# Designing a minibinder against an acylphosphatase

The target is an acylphosphatase from Oceanospirillales.

Target sequence: MSKVCRKAIVRGKVQGVWYRASTRQRAEALEVNGWAKNCADGSVEVMMCGEESAVTRLTDWLYEGPPLAVVEAIDIEELPCAHLTGFFTQ

Starting binder sequence: DEVREALATAIKKFINGEISLDELDDIFAFAINQGSEEANEIVKEVLYEGVKTEEDLKKALRKYV

Modelled complex:
Amino acid sequence: MSKVCRKAIVRGKVQGVWYRASTRQRAEALEVNGWAKNCADGSVEVMMCGEESAVTRLTDWLYEGPPLAVVEAIDIEELPCAHLTGFFTQ
Amino acid sequence: DEVREALATAIKKFINGEISLDELDDIFAFAINQGSEEANEIVKEVLYEGVKTEEDLKKALRKYV
């Protein structure tokens, strides 16, 4: 299976609810690399690089988020595959 | 270690209303980036134990202080 890279901009009540930390835990369990970053506009940017099925599973979870999050919209961009190692919170 | 003590202190402050959940979230994000297994395990245990409100979160976090 080829690796894919995907960027998601997650909007809603998604900062200050452990969204970044929860995303990292899911990513590590799925062996997806990238980052989760709090953006100045209140969104969370999630970069996901990994096996296609794993990235799809993580993307599906992003619509749910941790219990305190309220996800209102996600903007998704498919990207050329990048060689990333690890998953970080920013 | 210093990161472990910082986590316990931040949790106490959050429970006591001295810092916001936003501030706790940033502290945990920093600790996780520094490789703190303890911060990672706390998030893992707390978020999957039926937390639905900020008060539930405070209750779940009391065991780490």

All structures and binding effects described here are computed predictions, not measurements.

## Binder helix 2 and the target's W18 loop

Problem: In binder helix 2, D25 packs against target G16 and W18, hydrogen-bonds to their backbone and forms a salt bridge with target R20. Binder F28 rests against target W18. How do D25V and F28K together affect the bound state?

Solution: It is predicted to be greatly destabilised, so the starting sequence remains the working design. No reliable pose emerges. Valine lacks aspartate's charge and hydrogen bonding, and lysine replaces an aromatic surface, so either swap could be responsible.

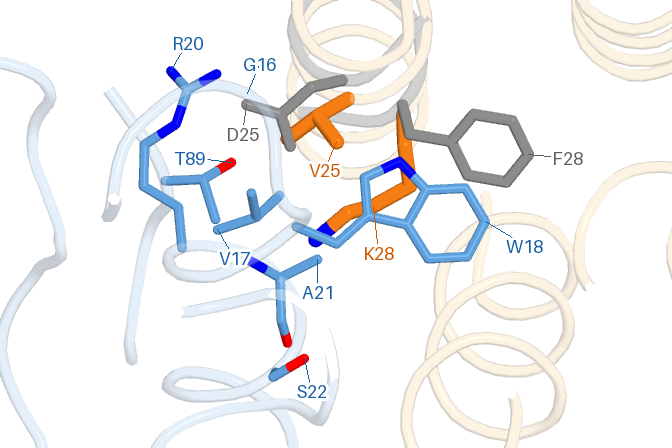
D25V and F28K overlaid on the earlier pose near target G16, W18 and R20, with old side chains gray, new ones orange and target residues blue. Each close-up shows one of several predicted models, with close polar atoms joined by dashes; some don't hold up in repeat predictions, and the text doesn't count them.

Problem: L21Y changes a helix 2 residue lying against target G16, and D25M replaces the aspartate bonded to that loop. How does this variant bind compared with the working design?

Solution: It is predicted to bind far more weakly and is dropped. Its position on the target is uncertain. Losing the carboxylate is a plausible cause, though tyrosine's bulk may contribute.

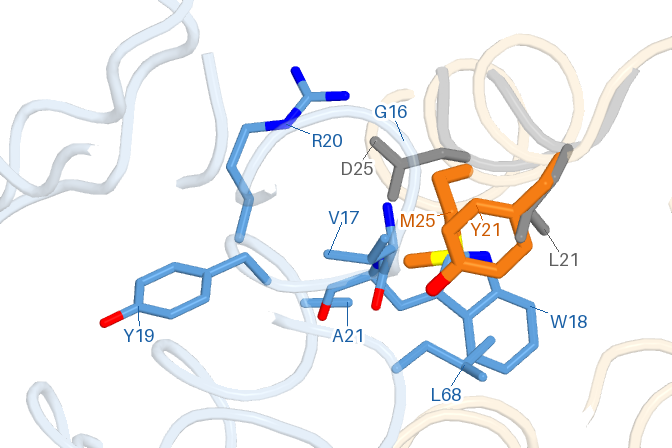
D25M and L21Y overlaid on the earlier pose near target G16, W18, R20 and L68.

Problem: D25E lengthens the same aspartate. N33T changes a helix 2 residue that packs against target T89 and hydrogen-bonds to it. Does the pair gain affinity?

Solution: No, predicted affinity falls, and neither swap is kept. There is no dependable pose to inspect. Glutamate preserves the charge, so its extra length or the loss of asparagine's bonds may be the cost.

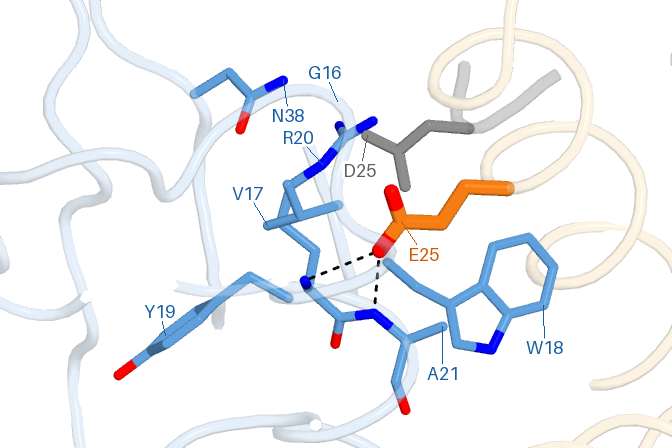
D25E beside target G16, V17, W18 and R20.

## Around target R24 and Q25

Problem: Binder K44, in helix 3, grazes target Q25, while binder K52, in a loop, grazes target L68. How is binding affected by K44R and K52R?

Solution: Hardly at all in the prediction, and the working design stands. Both arginines remain in glancing contact, although binder L24 loses its packing with target W18. Keeping the charge at two peripheral sites probably changes little.

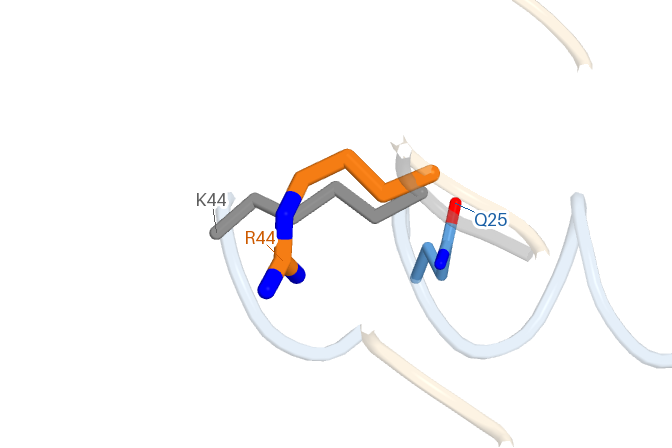
K44R beside target Q25.

Problem: In helix 2, binder L21 contacts target G16, and binder I32 sits against target A21 and R24. How would you characterise the impact of L21M with I32L on the bound state?

Solution: The modelled complex is stabilised, and this variant becomes the working design. Binder L32 keeps both partners, M21 skims target G16 and L68, and binder V51 gains packing with target L68. Some contacts made by binder D25 and L47 disappear. The reshaped hydrophobic side chains may fit better, but neither can be credited alone.

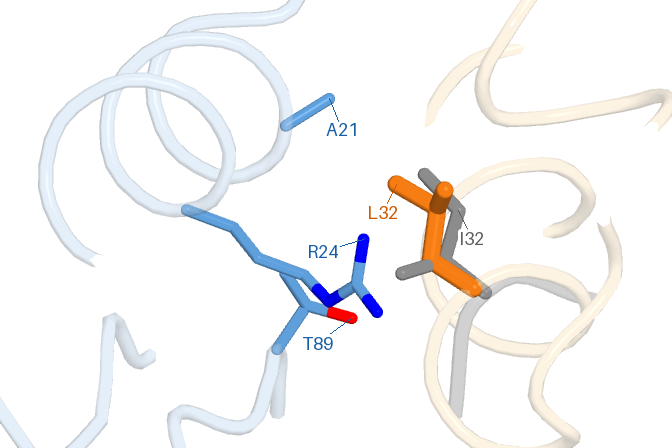
I32L among target A21, R24 and T89.

Problem: L32E puts a charge where leucine meets target A21 and R24. E38I changes a helix 3 residue with no lasting target contact. How does the variant compare with the working design?

Solution: It is predicted to bind more weakly and is set aside. Binder E32 keeps the packing and adds hydrogen bonds to target R24 and Q25, while binder I38 stays clear of the target. Binder N33 loses packing and a hydrogen bond with target T89. The new bonds may not repay the cost of drawing a carboxylate out of water.

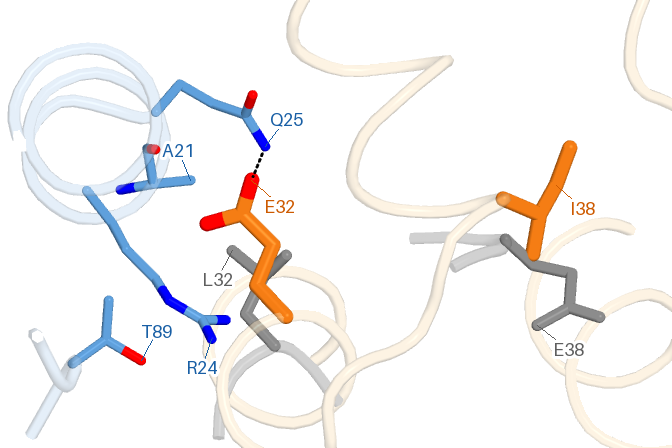
L32E and E38I with target A21, R24, Q25 and T89.

Problem: L32W enlarges the leucine facing target A21 and R24, and K44Q neutralises a helix 3 lysine now packed against target Q25. Is this a gain in affinity?

Solution: No, computed affinity drops, so L32 and K44 stay. Both new residues keep their partners, but binder D25 loses its hydrogen bond to target W18, and binder N40 its backbone bond to target Q25. Other contacts form, suggesting that the large ring may shift the binder's seating.

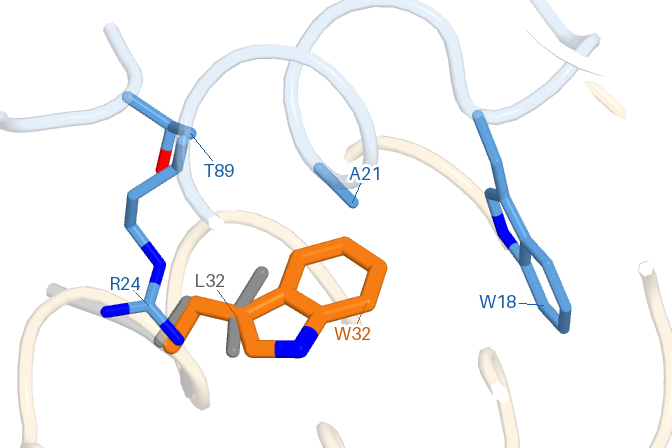
L32W among target W18, A21, R24 and T89.

## Between target R20 and T89

Problem: Binder D26, in helix 2, forms a salt bridge with target R20, and binder I42, in helix 3, just reaches target W18. What do D26Q and I42R do to binding?

Solution: The predicted effect is negative, and both are discarded. Binder Q26 and R42 only brush target R20 and W18 respectively, and binder N40 and V43 lose contacts with target Q25. The missing salt bridge is a likely contributor.

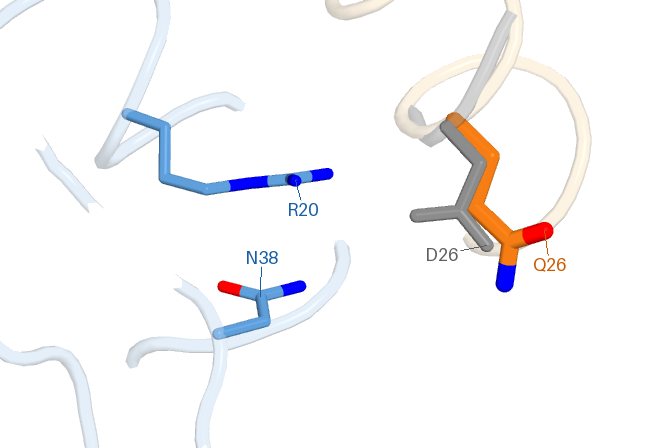
D26Q near target R20 and N38.

Problem: The backbone of binder A29, in helix 2, hydrogen-bonds to target T89. Binder E54, in helix 4, lightly touches target L68. What happens to the bound state with A29Q and E54D?

Solution: It is destabilised in the model, and the working design is unchanged. Binder Q29 packs against target R20, A21 and T89 and hydrogen-bonds to the last, while binder D54 has no steady contact. Binder N33 loses its packing with target T89, so glutamine may crowd this site.

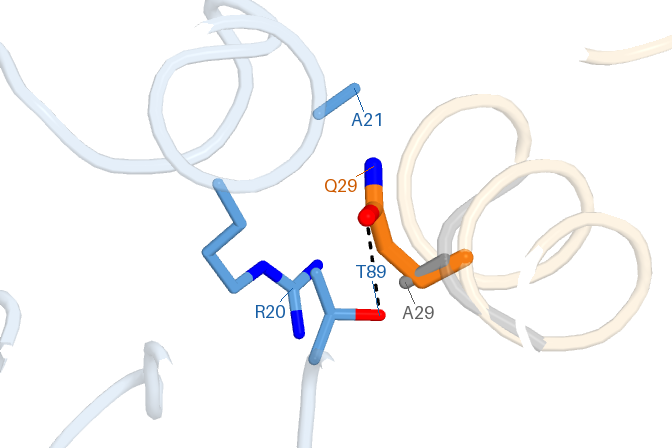
A29Q among target R20, A21 and T89.

Problem: A29R alone replaces the alanine whose backbone bonds to target T89. Does this variant bind more or less tightly than the working design?

Solution: Far less tightly, by prediction, so alanine stays. No convincing pose is found. A long, positive side chain probably has too little room here and may be repelled by target R20.

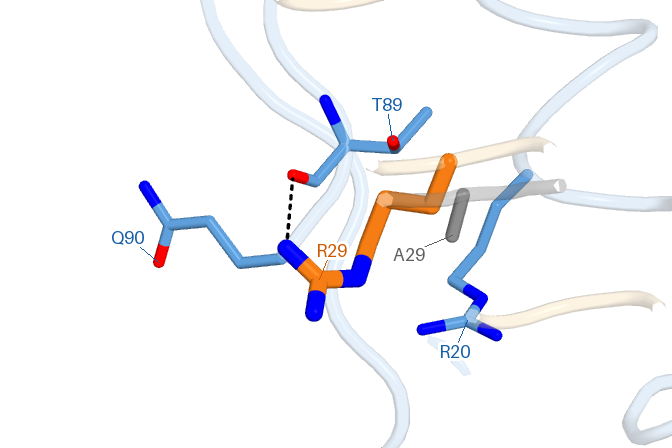
A29R near target R20, T89 and Q90.

## The target loops around G16 and L68

Problem: In helix 2, binder D22 skims target Q15 and G16, and binder F28 lies against target W18. Do D22K and F28Y improve affinity?

Solution: No, they reduce predicted affinity and are left behind. Both positions keep their contacts, and binder D25 even regains a hydrogen bond to target G16. The contacts do not explain this result.

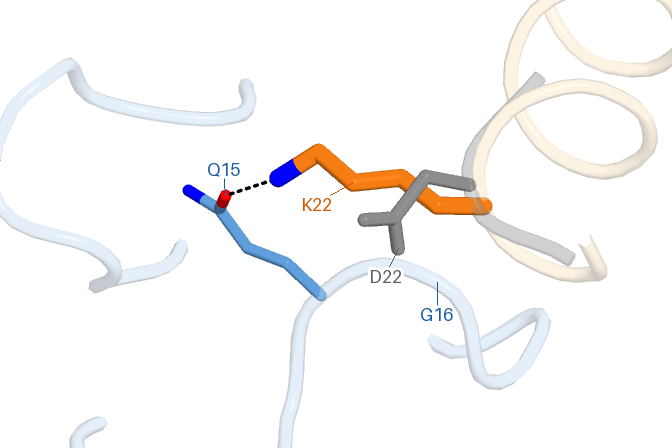
D22K beside target Q15 and G16.

Problem: In helix 2, binder L24 grazes target W18. Binder D25 packs against target G16 and W18, bonds to the latter's backbone and pairs with target R20. How does binding respond to L24T and D25E?

Solution: Very negatively in the prediction, and the variant is dropped. Yet binder T24 packs against target W18, and binder E25 keeps the salt bridge while bonding to the target backbone from G16 through Y19. Binder V46 loses its packing with target W18. Glutamate's reach may displace the binder, or threonine may weaken the helix; extra hydrogen bonds do not guarantee a better design.

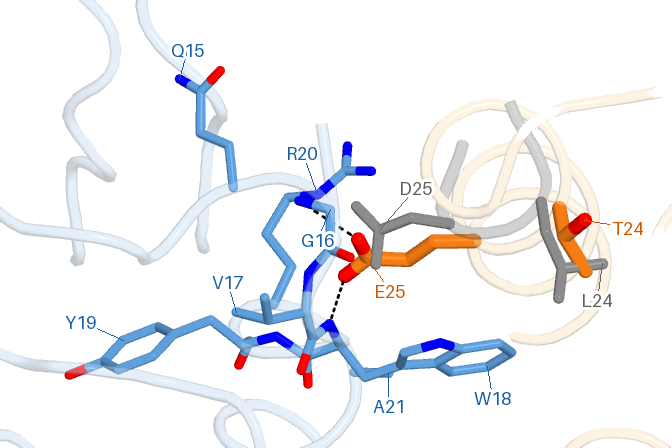
D25E and L24T along target Q15 through A21.

Problem: K44R changes the helix 3 lysine resting on target Q25, and K52P changes the loop lysine grazing target L68. What is their impact on the bound state?

Solution: It is computed to be strongly destabilised, so both lysines remain. The binder cannot be placed reliably. K44R was tolerated in an earlier pairing, which points tentatively to proline distorting the loop.

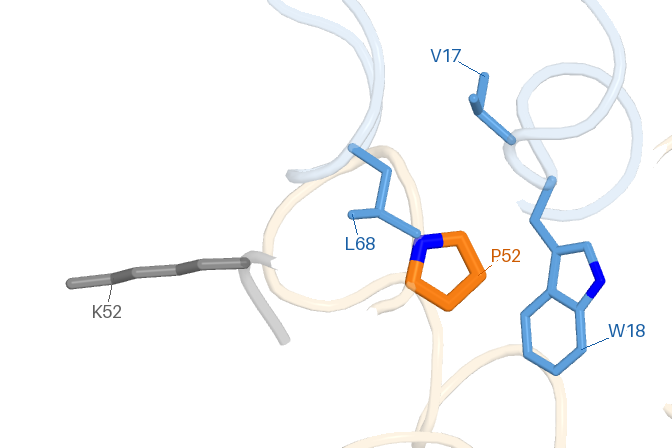
K52P overlaid on the earlier pose near target V17, W18 and L68.

Problem: D22A trims the helix 2 aspartate that skims target Q15 and G16. How does this variant bind relative to the working design?

Solution: It is predicted to bind more tightly and becomes the working design. Binder A22 only brushes target G16, but binder M21 now packs against target W18 and L68, as binder V51 loses its packing with the latter. Binder D25 trades its backbone partner from target W18 to G16. Alanine may help by favouring the helix and removing a charge near binder D25 and D26.

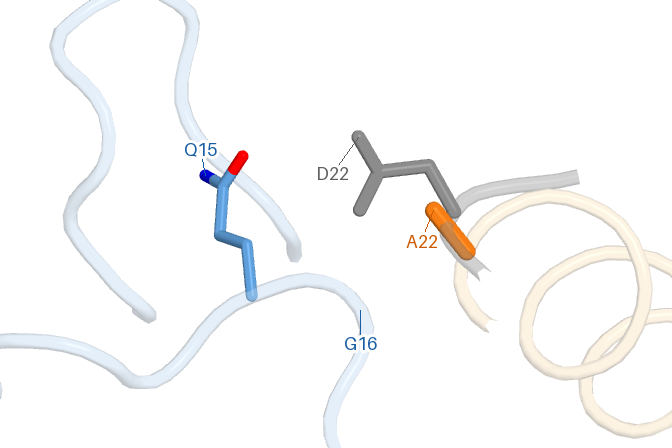
D22A beside target Q15 and G16.

## Across the face from target W18 to T89

Problem: In helix 2, D26Q replaces a salt-bridge partner of target R20, and F28I replaces the ring lying against target W18. Are these gain-of-affinity swaps?

Solution: No, together they lower predicted affinity and are not kept. Binder I28 still packs against target W18, but binder M21 no longer does, and Q26 scarcely reaches target R20. Both variants carrying D26Q fare worse, suggesting that the salt bridge matters, though neither isolates it.

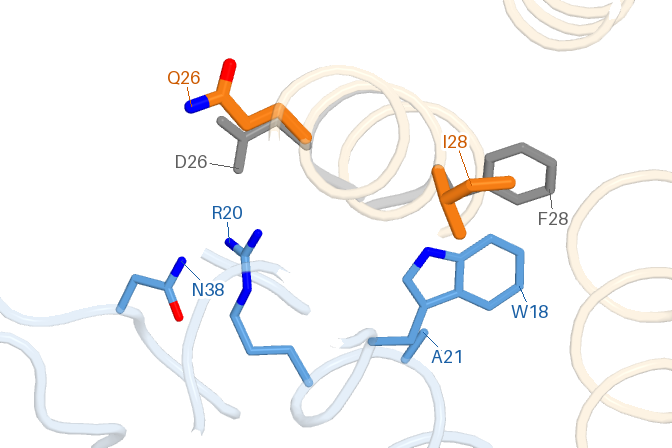
D26Q and F28I with target W18, R20, A21 and N38.

Problem: Binder N33, in helix 2, packs against target F88 and T89 and hydrogen-bonds to the latter. Binder L57, in helix 4, contacts target W18. How is binding affected by N33M and L57I?

Solution: Positively, according to the prediction, and both swaps join the working design. Binder M33 only grazes target F88 and T89, as binder I57 does target W18 and L68. However, binder D25 now bonds to the backbone of target G16, V17 and W18, and binder K52 packs against target P67. Better seating on these loops may outweigh the lost contacts, including those of binder V43 with target A21 and Q25.

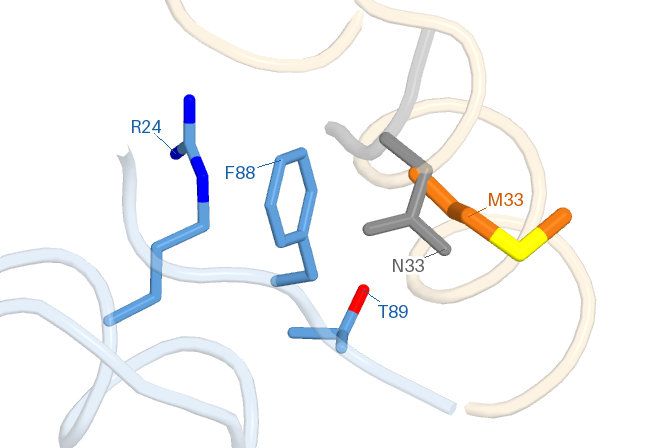
N33M near target R24, F88 and T89.

Problem: A29D adds a charge where the helix 2 backbone bonds to target T89. V51P changes a loop residue just touching target P67. How does the bound state fare?

Solution: The modelled complex is greatly destabilised, and the variant is discarded. Binder D29 forms a salt bridge with target R20 and hydrogen bonds to target T89 and Q90, while binder P51 stays marginal. Binder D25 and V46 lose packing with target W18, and binder L32 with target R24. Crowding at position 29 or a loop stiffened by proline could be responsible.

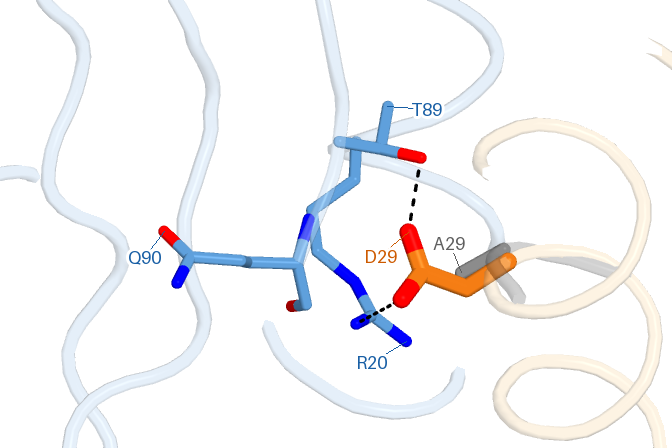
A29D among target R20, T89 and Q90.

Problem: Binder A22, in helix 2, brushes target G16, and binder I57, in helix 4, brushes target W18 and L68. How does a variant with A22S and I57F compare with the working design?

Solution: It is expected to bind more weakly and is set aside. Binder S22 stays peripheral. Binder F57 packs against target W18 and L68, but binder L24 and M21 respectively lose their packing there. The ring may displace its neighbours, or serine may support the helix less well.

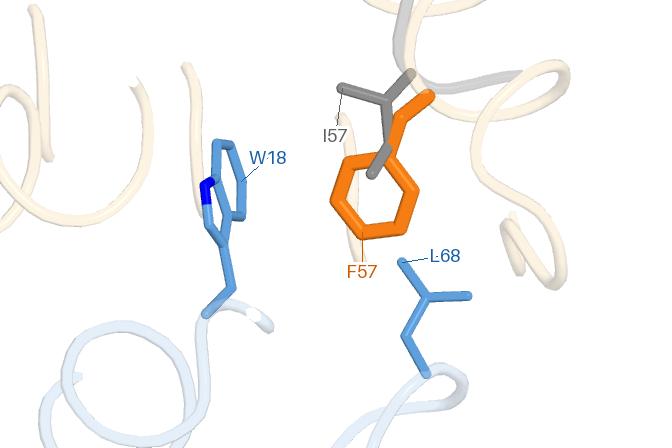
I57F beside target W18 and L68.

Problem: In helix 2, D25A removes the carboxylate that holds target R20 and the backbone of target G16, V17 and W18. M33N restores asparagine where methionine grazes target F88 and T89. Does affinity improve?

Solution: No, predicted affinity falls sharply, and neither swap is kept. No trustworthy pose remains. Earlier working designs accommodate N33, so losing D25 is the likelier cause.

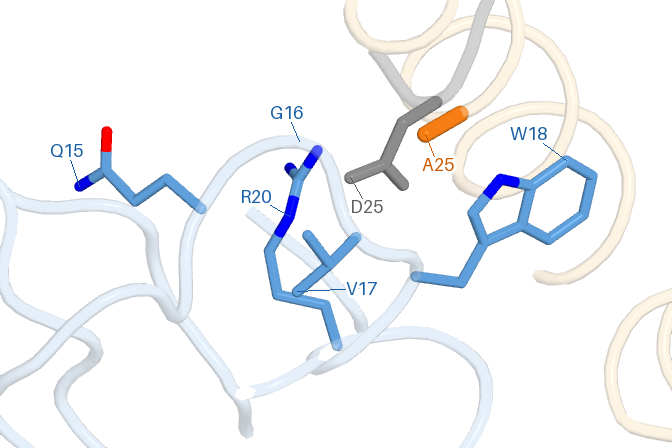
D25A near target Q15, G16, V17, W18 and R20.

## The whole interface

The best design carries L21M, D22A, I32L, N33M and L57I. It is predicted to bind far better than the starting sequence, with a confidently modelled interface.

Final binder sequence: DEVREALATAIKKFINGEISMAELDDIFAFALMQGSEEANEIVKEVLYEGVKTEEDIKKALRKYV

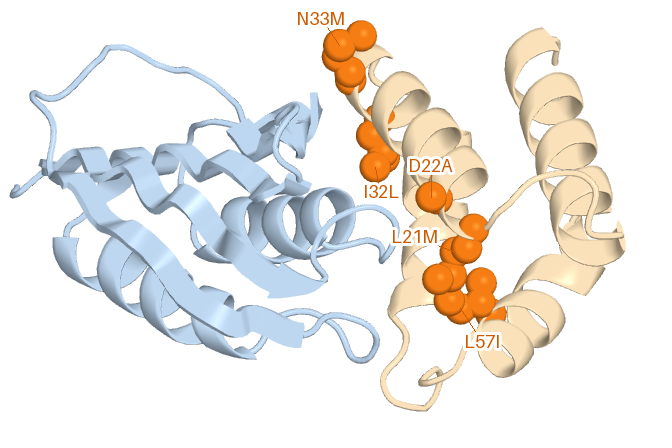
The final complex, with the target pale blue, the binder pale orange and side chains that differ from the start as orange spheres.

The predictions favour an interface carried by binder helix 2. An aspartate at position 25 holds the backbone of target G16, V17 and W18, and joins binder D26 in pairing with target R20. Every variant replacing either aspartate fares worse, although each also carries a second swap.

Around this polar centre, the models favour hydrophobic side chains: binder M21, L24, F28 and V46 against target W18, and a medium-sized leucine at binder position 32 against target A21 and R24. Alanine is preferred at binder positions 22 and 29, while M33 and I57 are supported only as a pair.

The predictions argue against enlarging binder position 29 and, less directly, against lengthening D25, putting a charge or a large ring at position 32, or placing proline at loop positions 51 and 52. Added contacts alone are a poor guide, since several variants gain them while loosening others and end up with weaker predicted binding.